A phenylalanine on a strand of the target, an N-acetyltransferase from Mycobacteriales, lay where the main parts of the interface met. The starting design, a 72-residue minibinder, paired its second strand with that target strand and laid its second helix across the neighbouring helices and N-terminal loop. Both elements touched the phenylalanine.

Target sequence: MNEFDPHNPPAEFFISDEQGMPIGRVNVDRLQSDATLLMYDMAASAGDDDATDRVSVEWLSRHDPEYFGYLATAALSLTVRCILGPVLEACDAAGLRLRAGLLDARDNAHRTLGADE

Starting binder: NITLEEMVEIAKAIVLGDGDDSIEVEIDEDEDDGDSTITVILKDDSEETRIKAFYFIIVMILLWNYLRVKNN

The predicted pose of the binder on its target:
């Protein structure tokens, strides 16, 4: 069945050469589980920079760099969706204009850091 | 709705330029349990092609996360 079901993603990615020699493998369920754990470890460390650094070093040391690339990417996405989004929604409901401030900061960052100065 | 094949083509379009066939992607779905396996086949042994495969998988992961939220 070719229709995508976001609640039942592919089980694995394989990377091979033309001869079928295996180069890499990513188990998607394991990746999603690891990314969820990394997200919570990072989020719980918020406000304690040394703790945040330790989380990063510990997770990096347990995985090869390519897998950590996938892992960190997934965890970043989950952090936005599962942590930052709900926090900003709660702030909106309380009348705190943090979302507008965040958008201004994004625009300023692109103006000053993304430009060919 | 989007099919897995369409999703793969979107990810390839993001990572590869027009006419770039340095990677191929095969989808193998097990009809008995519904699991899919995606194989990324490198058409040469250059580091640039390995990096493209890496980014392809990253884009696929991001698309999955986006579609899960949209369908929530």
């Amino acid at each position: 069945m070719n229709e995508f079901d976001p609640h039942n993603p592919p089980a694995e990615f394989f990377i091979s050469d033309e001869q079928g020699m295996p180069i890499g493998r990513v188990n998607v369920d394991r990746l999603q589980s690891d990314a969820t754990l990394l997200m919570y470890d990072m989020a719980a460390s918020a406000g304690d920079d040394d703790a945040t650094d330790r989380v990063s070093v510990e997770w990096l040391s347990r995985h090869d760099p390519e897998y950590f690339g996938y892992l960190a990417t997934a965890a970043l996405s989950l952090t936005v969706r599962c942590i930052l989004g709900p926090v900003l929604e709660a702030c909106d409901a309380a009348g705190l204009r943090l979302r507008a401030g965040l958008l201004d900061a994004r625009d300023n960052a692109h103006r000053t850091l993304g430009a060919d100065e | 709705n989007i099919t897995l094949e369409e999703m793969v083509e979107i990810a390839k379009a993001i990572v590869l330029g027009d006419g770039d066939d340095s990677i191929e992607v095969e989808i193998d779905e097990d009809e008995d349990d519904g699991d899919s396996t995606i194989t990324v086949i490198l058409k040469d042994d250059s580091e640039e092609t390995r990096i493209k495969a890496f980014y392809f998988i990253i884009v696929m992961i991001l698309l999955w996360n986006y579609l899960r939220v949209k369908n929530n």

All structures and binding changes here were computed, and none was measured. Each step made one mutation in the parent, the best binder up to that point.

Step 1, leucine in place of Glu29 in the binder's first strand, was worth a look because it left predicted binding about where it was. The glutamate had only grazed target Asn2, and leucine found no lasting partner, so there was apparently little to lose. The parent was kept.

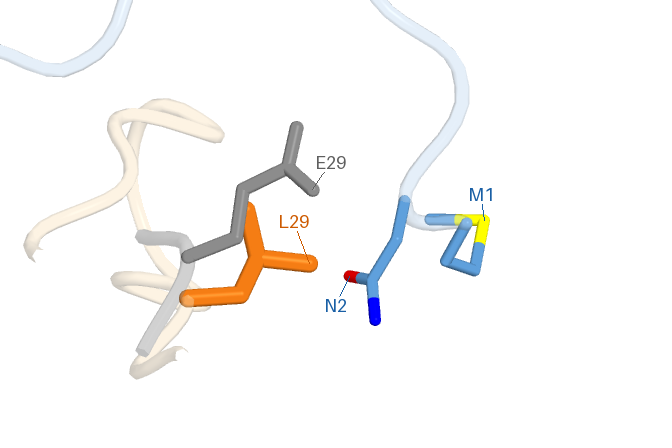
Leucine in place of binder Glu29 near target Met1 and Asn2, with the old side chain gray, the new one orange and target residues blue. Dashes in these pictures mark polar contacts in a single prediction; some don't hold up in repeat predictions, and the text doesn't count them.

In step 2, predicted binding by the variant with arginine in place of Asn65 trailed the parent's by a wide margin. The asparagine, on the binder's second helix, had hydrogen-bonded to target Gln32. With arginine the binder could not be placed reliably, which left no contacts to interpret. A long, positive side chain may have been hard to accommodate at this spot. The mutation was dropped.

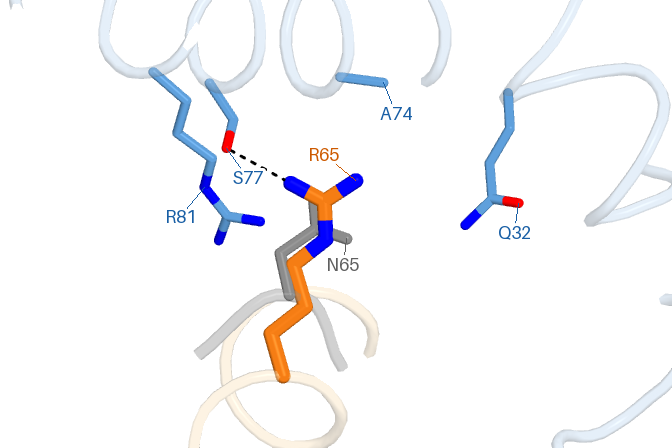
Arginine in place of binder Asn65, with target Gln32, Ala74, Ser77 and Arg81.

Step 3 put tyrosine in place of Glu29, and the modelled complex was likely no tighter or looser than the parent's. A faint contact with target Asn2 gave way to an equally faint one with Met1, and binder Gly34 gained a backbone hydrogen bond to target Asn8. Acidic, aliphatic and aromatic side chains had now fared alike, suggesting a peripheral position. The parent stayed.

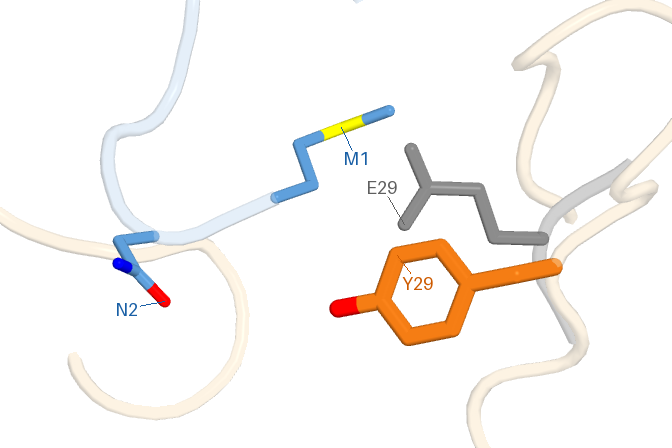
Tyrosine in place of binder Glu29, beside target Met1 and Asn2.

The step 4 variant, with glutamine in place of Asn65, was expected to bind more tightly than the parent. Where asparagine had bonded to target Gln32, glutamine rested against target Ala74 and hydrogen-bonded to Ser77. It carries the same neutral amide on a chain one methylene longer, and that reach plausibly suited the distance to this target helix. The variant became the parent.

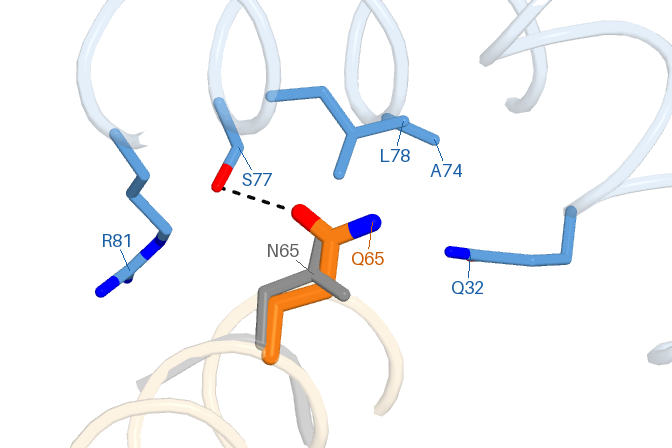
Glutamine in place of binder Asn65, among target Gln32, Ala74, Ser77, Leu78 and Arg81.

What methionine in place of Ile38 did in step 5 was reduce predicted binding. This second-strand position kept its backbone hydrogen bonds to target Glu12 and Phe14 and its contact with Phe13, but lost Pro10. Binder Ile57 also came away from target Phe13, although binder Tyr66 settled against target Arg81. Isoleucine's branched shape favors strands and probably filled the space between the target rings better than flexible methionine. Isoleucine was retained.

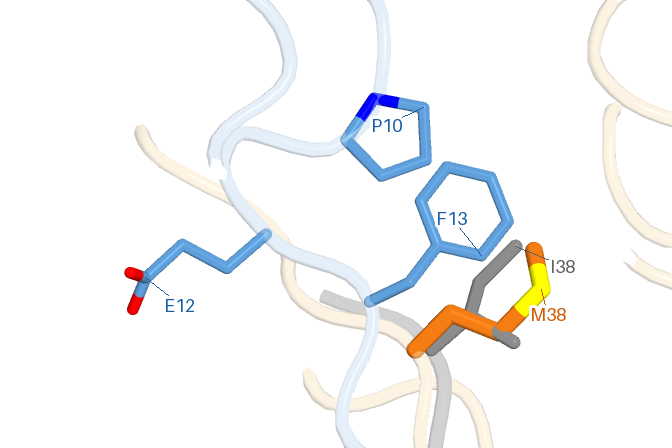
Methionine in place of binder Ile38, with target Pro10, Glu12 and Phe13.

Step 6, alanine in place of Gln65, deserved a note because it hardly moved computed binding. The packing against target Ala74 and the hydrogen bond to Ser77 disappeared, leaving a methyl group that just brushed Ser77 and Arg81. Binder Leu67 also lost target Pro6. The contacts did not explain why these losses cost so little. Glutamine stayed in the parent.

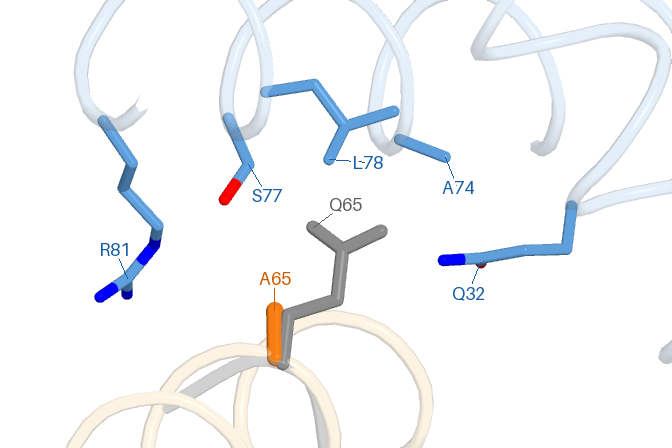
Alanine in place of binder Gln65, with target Ala74, Ser77 and Arg81.

In step 7, with leucine in place of Asn72, predicted binding resembled the parent's. The binder's last residue had made only glancing contact with target His7, and leucine held on to nothing. A hydrophobic side chain helps mainly when it can be buried, and this chain end seemed to offer no such site. The mutation was not kept.

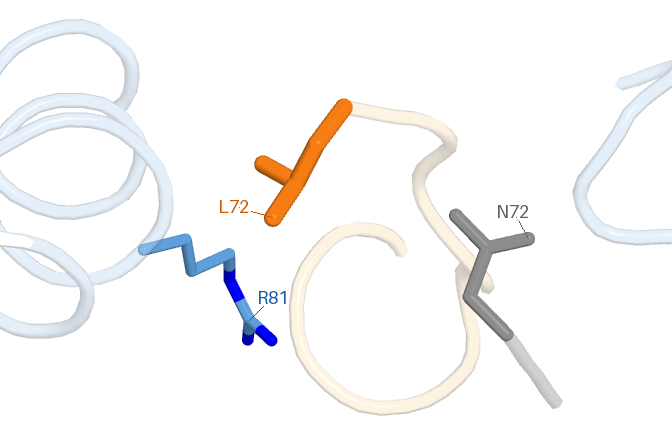
Leucine in place of binder Asn72 near target Arg81, with the old binder overlaid on the new pose.

Step 8 put leucine in place of Ile57, giving a modelled complex about as tight as the parent's. From the second helix, isoleucine had touched target Phe13, Ile15 and Tyr70. Leucine let go of Ile15 but kept both aromatic rings, so a hydrophobic residue of equal volume appeared sufficient. The parent was unchanged.

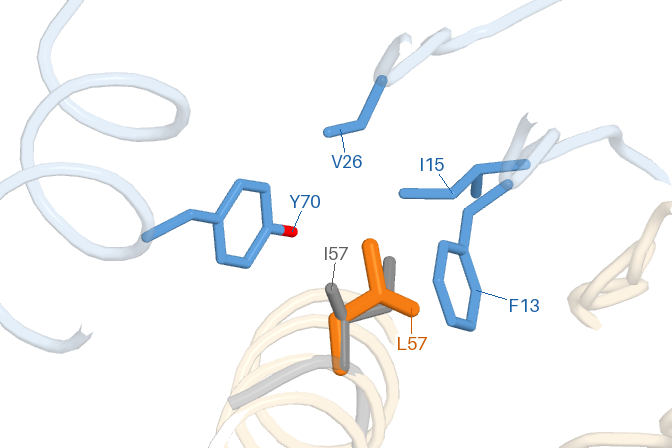
Leucine in place of binder Ile57, among target Phe13, Ile15, Val26 and Tyr70.

The step 9 variant, with threonine in place of Leu62, was expected to bind less tightly than the parent. Leucine had leaned from the second helix onto target Thr73, which threonine scarcely reached. Binder Ile61 lost target Ala74 as well, and binder Trp64 lost target Val28 and Gln32. Being shorter, more polar and less suited to helices, threonine may have loosened the seating of this stretch. Leucine remained.

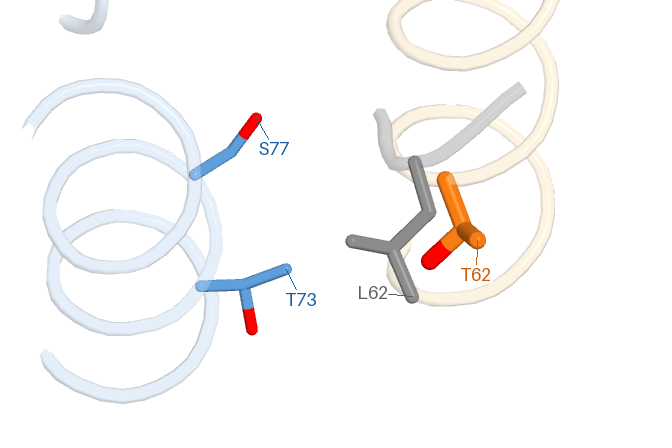
Threonine in place of binder Leu62, opposite target Thr73 and Ser77.

The effect of arginine in place of Phe54, in step 10, was to improve predicted binding. The phenylalanine, early in the second helix, had lain against target Glu66, Gly69 and Tyr70. Arginine ran alongside Glu66 and formed a salt bridge with it. Meanwhile binder Ala53 picked up target Ile15, and binder Ile61 lost target Ala74. The gain probably came from answering an acidic residue with a positive charge while keeping a long chain for packing. This variant became the parent.

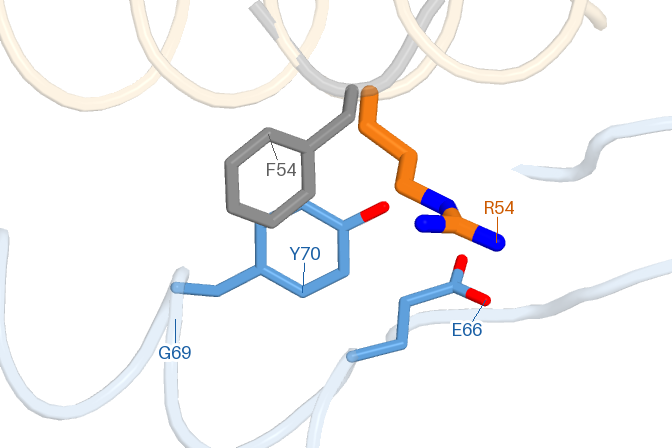
Arginine in place of binder Phe54, with target Glu66, Gly69 and Tyr70.

Step 11, asparagine in place of Arg54, merited attention because it severely impaired predicted binding. The charge that had paired with target Glu66 was gone, and no trustworthy arrangement of the complex emerged. Charge alone seemed an incomplete explanation, since uncharged phenylalanine had supported a defined interface. Asparagine was presumably also too short to supply the packing that either larger residue offered. Arginine was kept.

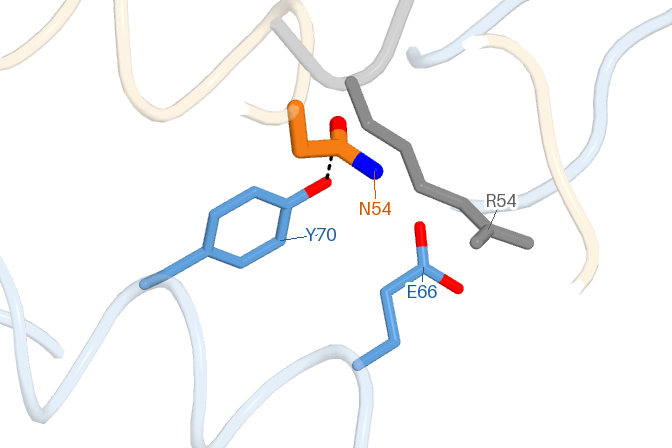
Asparagine in place of binder Arg54, with target Glu66 and Tyr70.

In step 12, predicted binding by the variant with lysine in place of Tyr66 surpassed the parent's. Tyrosine, on the second helix, had only skimmed target Arg81, whereas lysine packed against it. Next door, binder Gln65 gained a hydrogen bond to the backbone of target Ala74, while binder Asn71 lost target Pro6. Lysine and arginine are both positive, so attraction between them could not be the reason. The flexible chain may instead have let the helix sit more snugly. The mutation was carried forward.

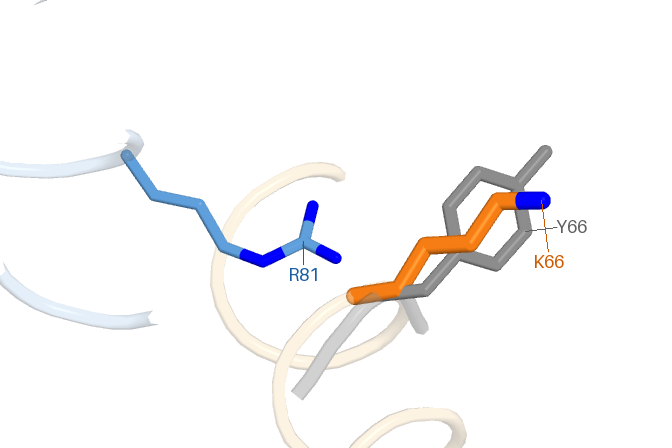
Lysine in place of binder Tyr66, beside target Arg81.

With asparagine in place of Thr37 in step 13, the computed complex was likely no different in strength from the parent's. Both residues lay against target Phe14 from the second strand. Asparagine added a hydrogen bond to the backbone of target Glu12, but binder Gln65 lost its bond to the backbone of target Ala74. Either the changes cancelled or neither mattered much. Threonine stayed.

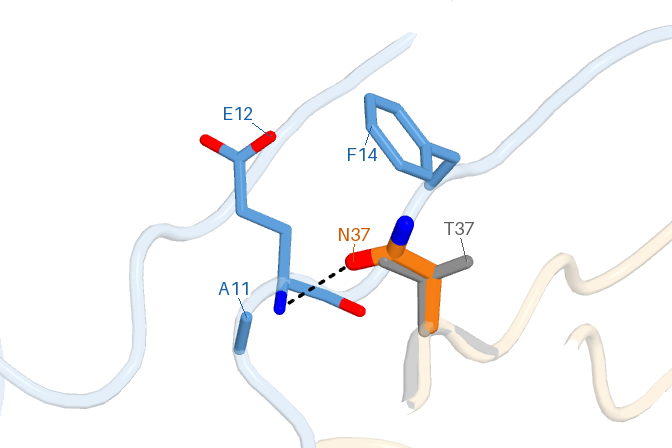
Asparagine in place of binder Thr37, with target Ala11, Glu12 and Phe14.

The step 14 variant, with isoleucine in place of Val40, was expected to bind about as well as the parent. Backbone pairing with target Phe14 and Ser16 persisted, the larger side chain reached target Phe13 and Ile15, and binder Ile57 met target Val26. The added packing brought no evident benefit, which suggested that this strand position worked chiefly through its backbone. Valine was retained.

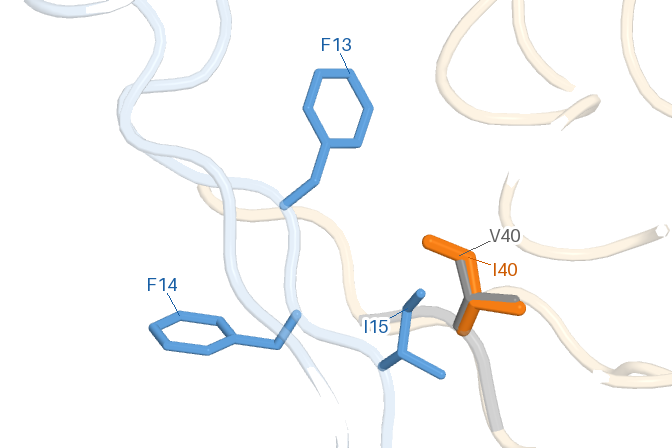
Isoleucine in place of binder Val40, along target Phe13, Phe14 and Ile15.

What isoleucine in place of Trp64 did to predicted binding in step 15 was essentially nothing. From the second helix, tryptophan had touched target Phe4, Pro6, Pro9, Val28 and Gln32 and hydrogen-bonded to the Pro6 backbone. Isoleucine kept only Phe4 and Pro9. However, binder Ile61 took up target Phe13 and Val28, and binder Asn1 bonded to target Glu3, perhaps making up for the missing ring. The parent kept its tryptophan.

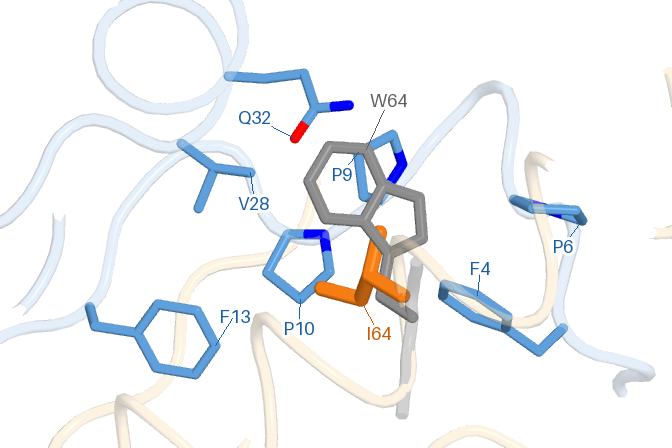
Isoleucine in place of binder Trp64, with target Phe4, Pro6, Pro9, Val28 and Gln32.

Step 16, alanine in place of Gln65 again, was worth a second look because this time it greatly weakened predicted binding. In this parent, glutamine hydrogen-bonded to target Gln32, Ser77 and the Ala74 backbone, and nestled against Ala74 and Leu78. Alanine managed only marginal contact with Ser77 and Arg81. Binder Ile61 regained target Ala74 and binder Asn71 regained target Pro6, without making good the loss. Since step 6 the binder had acquired Arg54 and Lys66, and in that setting it seemed to depend far more on its glutamine, which was kept.

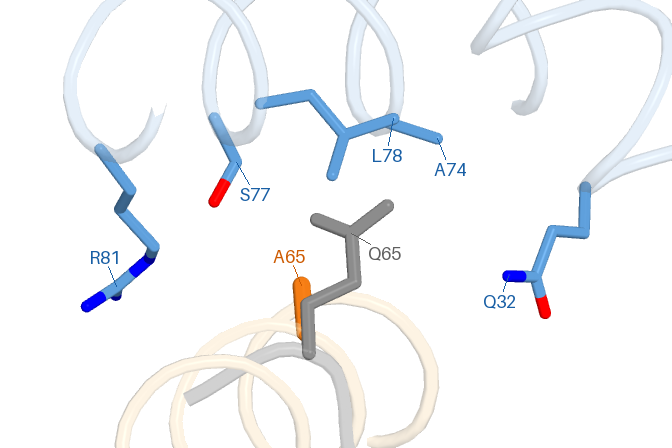
Alanine in place of binder Gln65, among target Gln32, Ala74, Ser77, Leu78 and Arg81.

Step 17 put tryptophan in place of Gln65, and the modelled complex was likely looser than the parent's. The ring retained contact with target Leu78 but reproduced none of the amide's hydrogen bonds, and binder Lys66 parted from target Arg81. The remaining packing may explain why the penalty was smaller than alanine's in the same parent. The mutation was set aside.

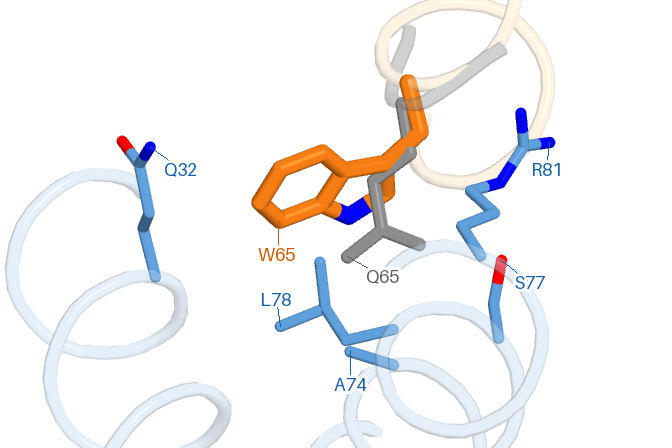
Tryptophan in place of binder Gln65, with target Gln32, Ser77, Leu78 and Arg81.

The step 18 variant, with methionine in place of Ile57, was expected to bind far less tightly than the parent. Methionine still touched target Phe13, Ile15 and Tyr70 and added Val26, while binder Gln65 lost its hydrogen bond to the backbone of target Ala74. That bond had gone without penalty in step 13, so the contacts did not account for so large a drop. Given that leucine had been tolerated, the pocket may prefer a compact, branched side chain. Isoleucine stayed.

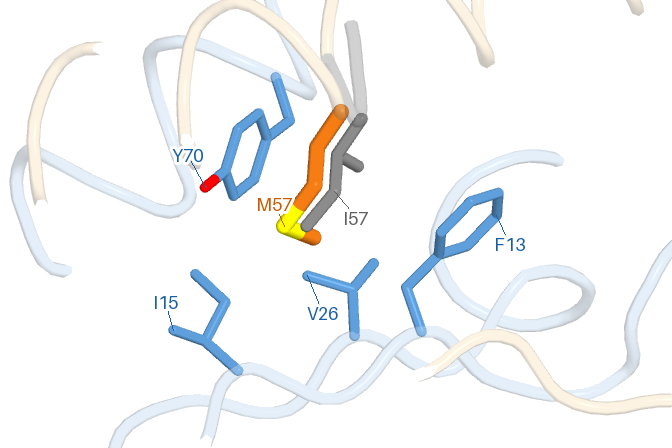
Methionine in place of binder Ile57, among target Phe13, Ile15, Val26 and Tyr70.

The best design overall was the step 12 variant, carrying arginine in place of Phe54, glutamine in place of Asn65 and lysine in place of Tyr66. Its predicted binding was far better than the starting design's, and its interface was modelled with confidence.

Final binder: NITLEEMVEIAKAIVLGDGDDSIEVEIDEDEDDGDSTITVILKDDSEETRIKARYFIIVMILLWQKLRVKNN

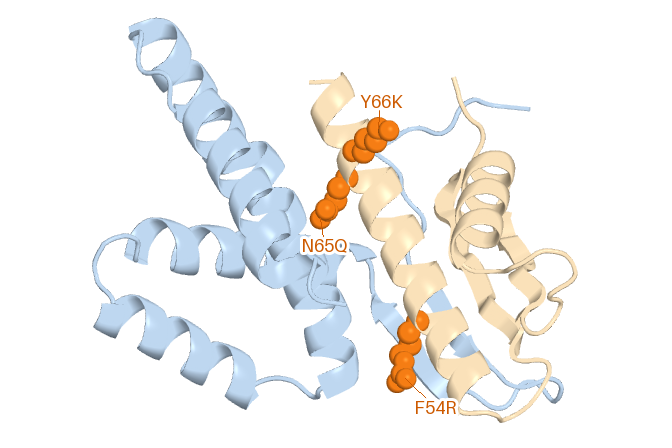
The whole final complex, with the target pale blue, the binder pale orange and side chains that differ from the start as orange spheres.

Taken together, the predictions favored a binder that paired a strand with the target's backbone from Ala11 to Ser16 and covered the adjoining surface with a helix. Branched hydrophobic residues suited the core: binder Ile38 against target Pro10 and Phe13, isoleucine or leucine at binder position 57 against target Phe13 and Tyr70, and binder Leu62 against target Thr73. On either side of that core, the models preferred arginine at binder position 54 to pair with target Glu66, glutamine at 65 to hydrogen-bond with target Gln32 and Ser77, and lysine at 66 alongside target Arg81.

The mutations tried at binder positions 29, 37, 40, 64 and 72 made little computed difference, even when they added contacts. The predictions argued against methionine at 38 or 57, asparagine at 54, threonine at 62, and arginine or tryptophan at 65. Once the binder carried Arg54 and Lys66, they also strongly favored glutamine over alanine at 65.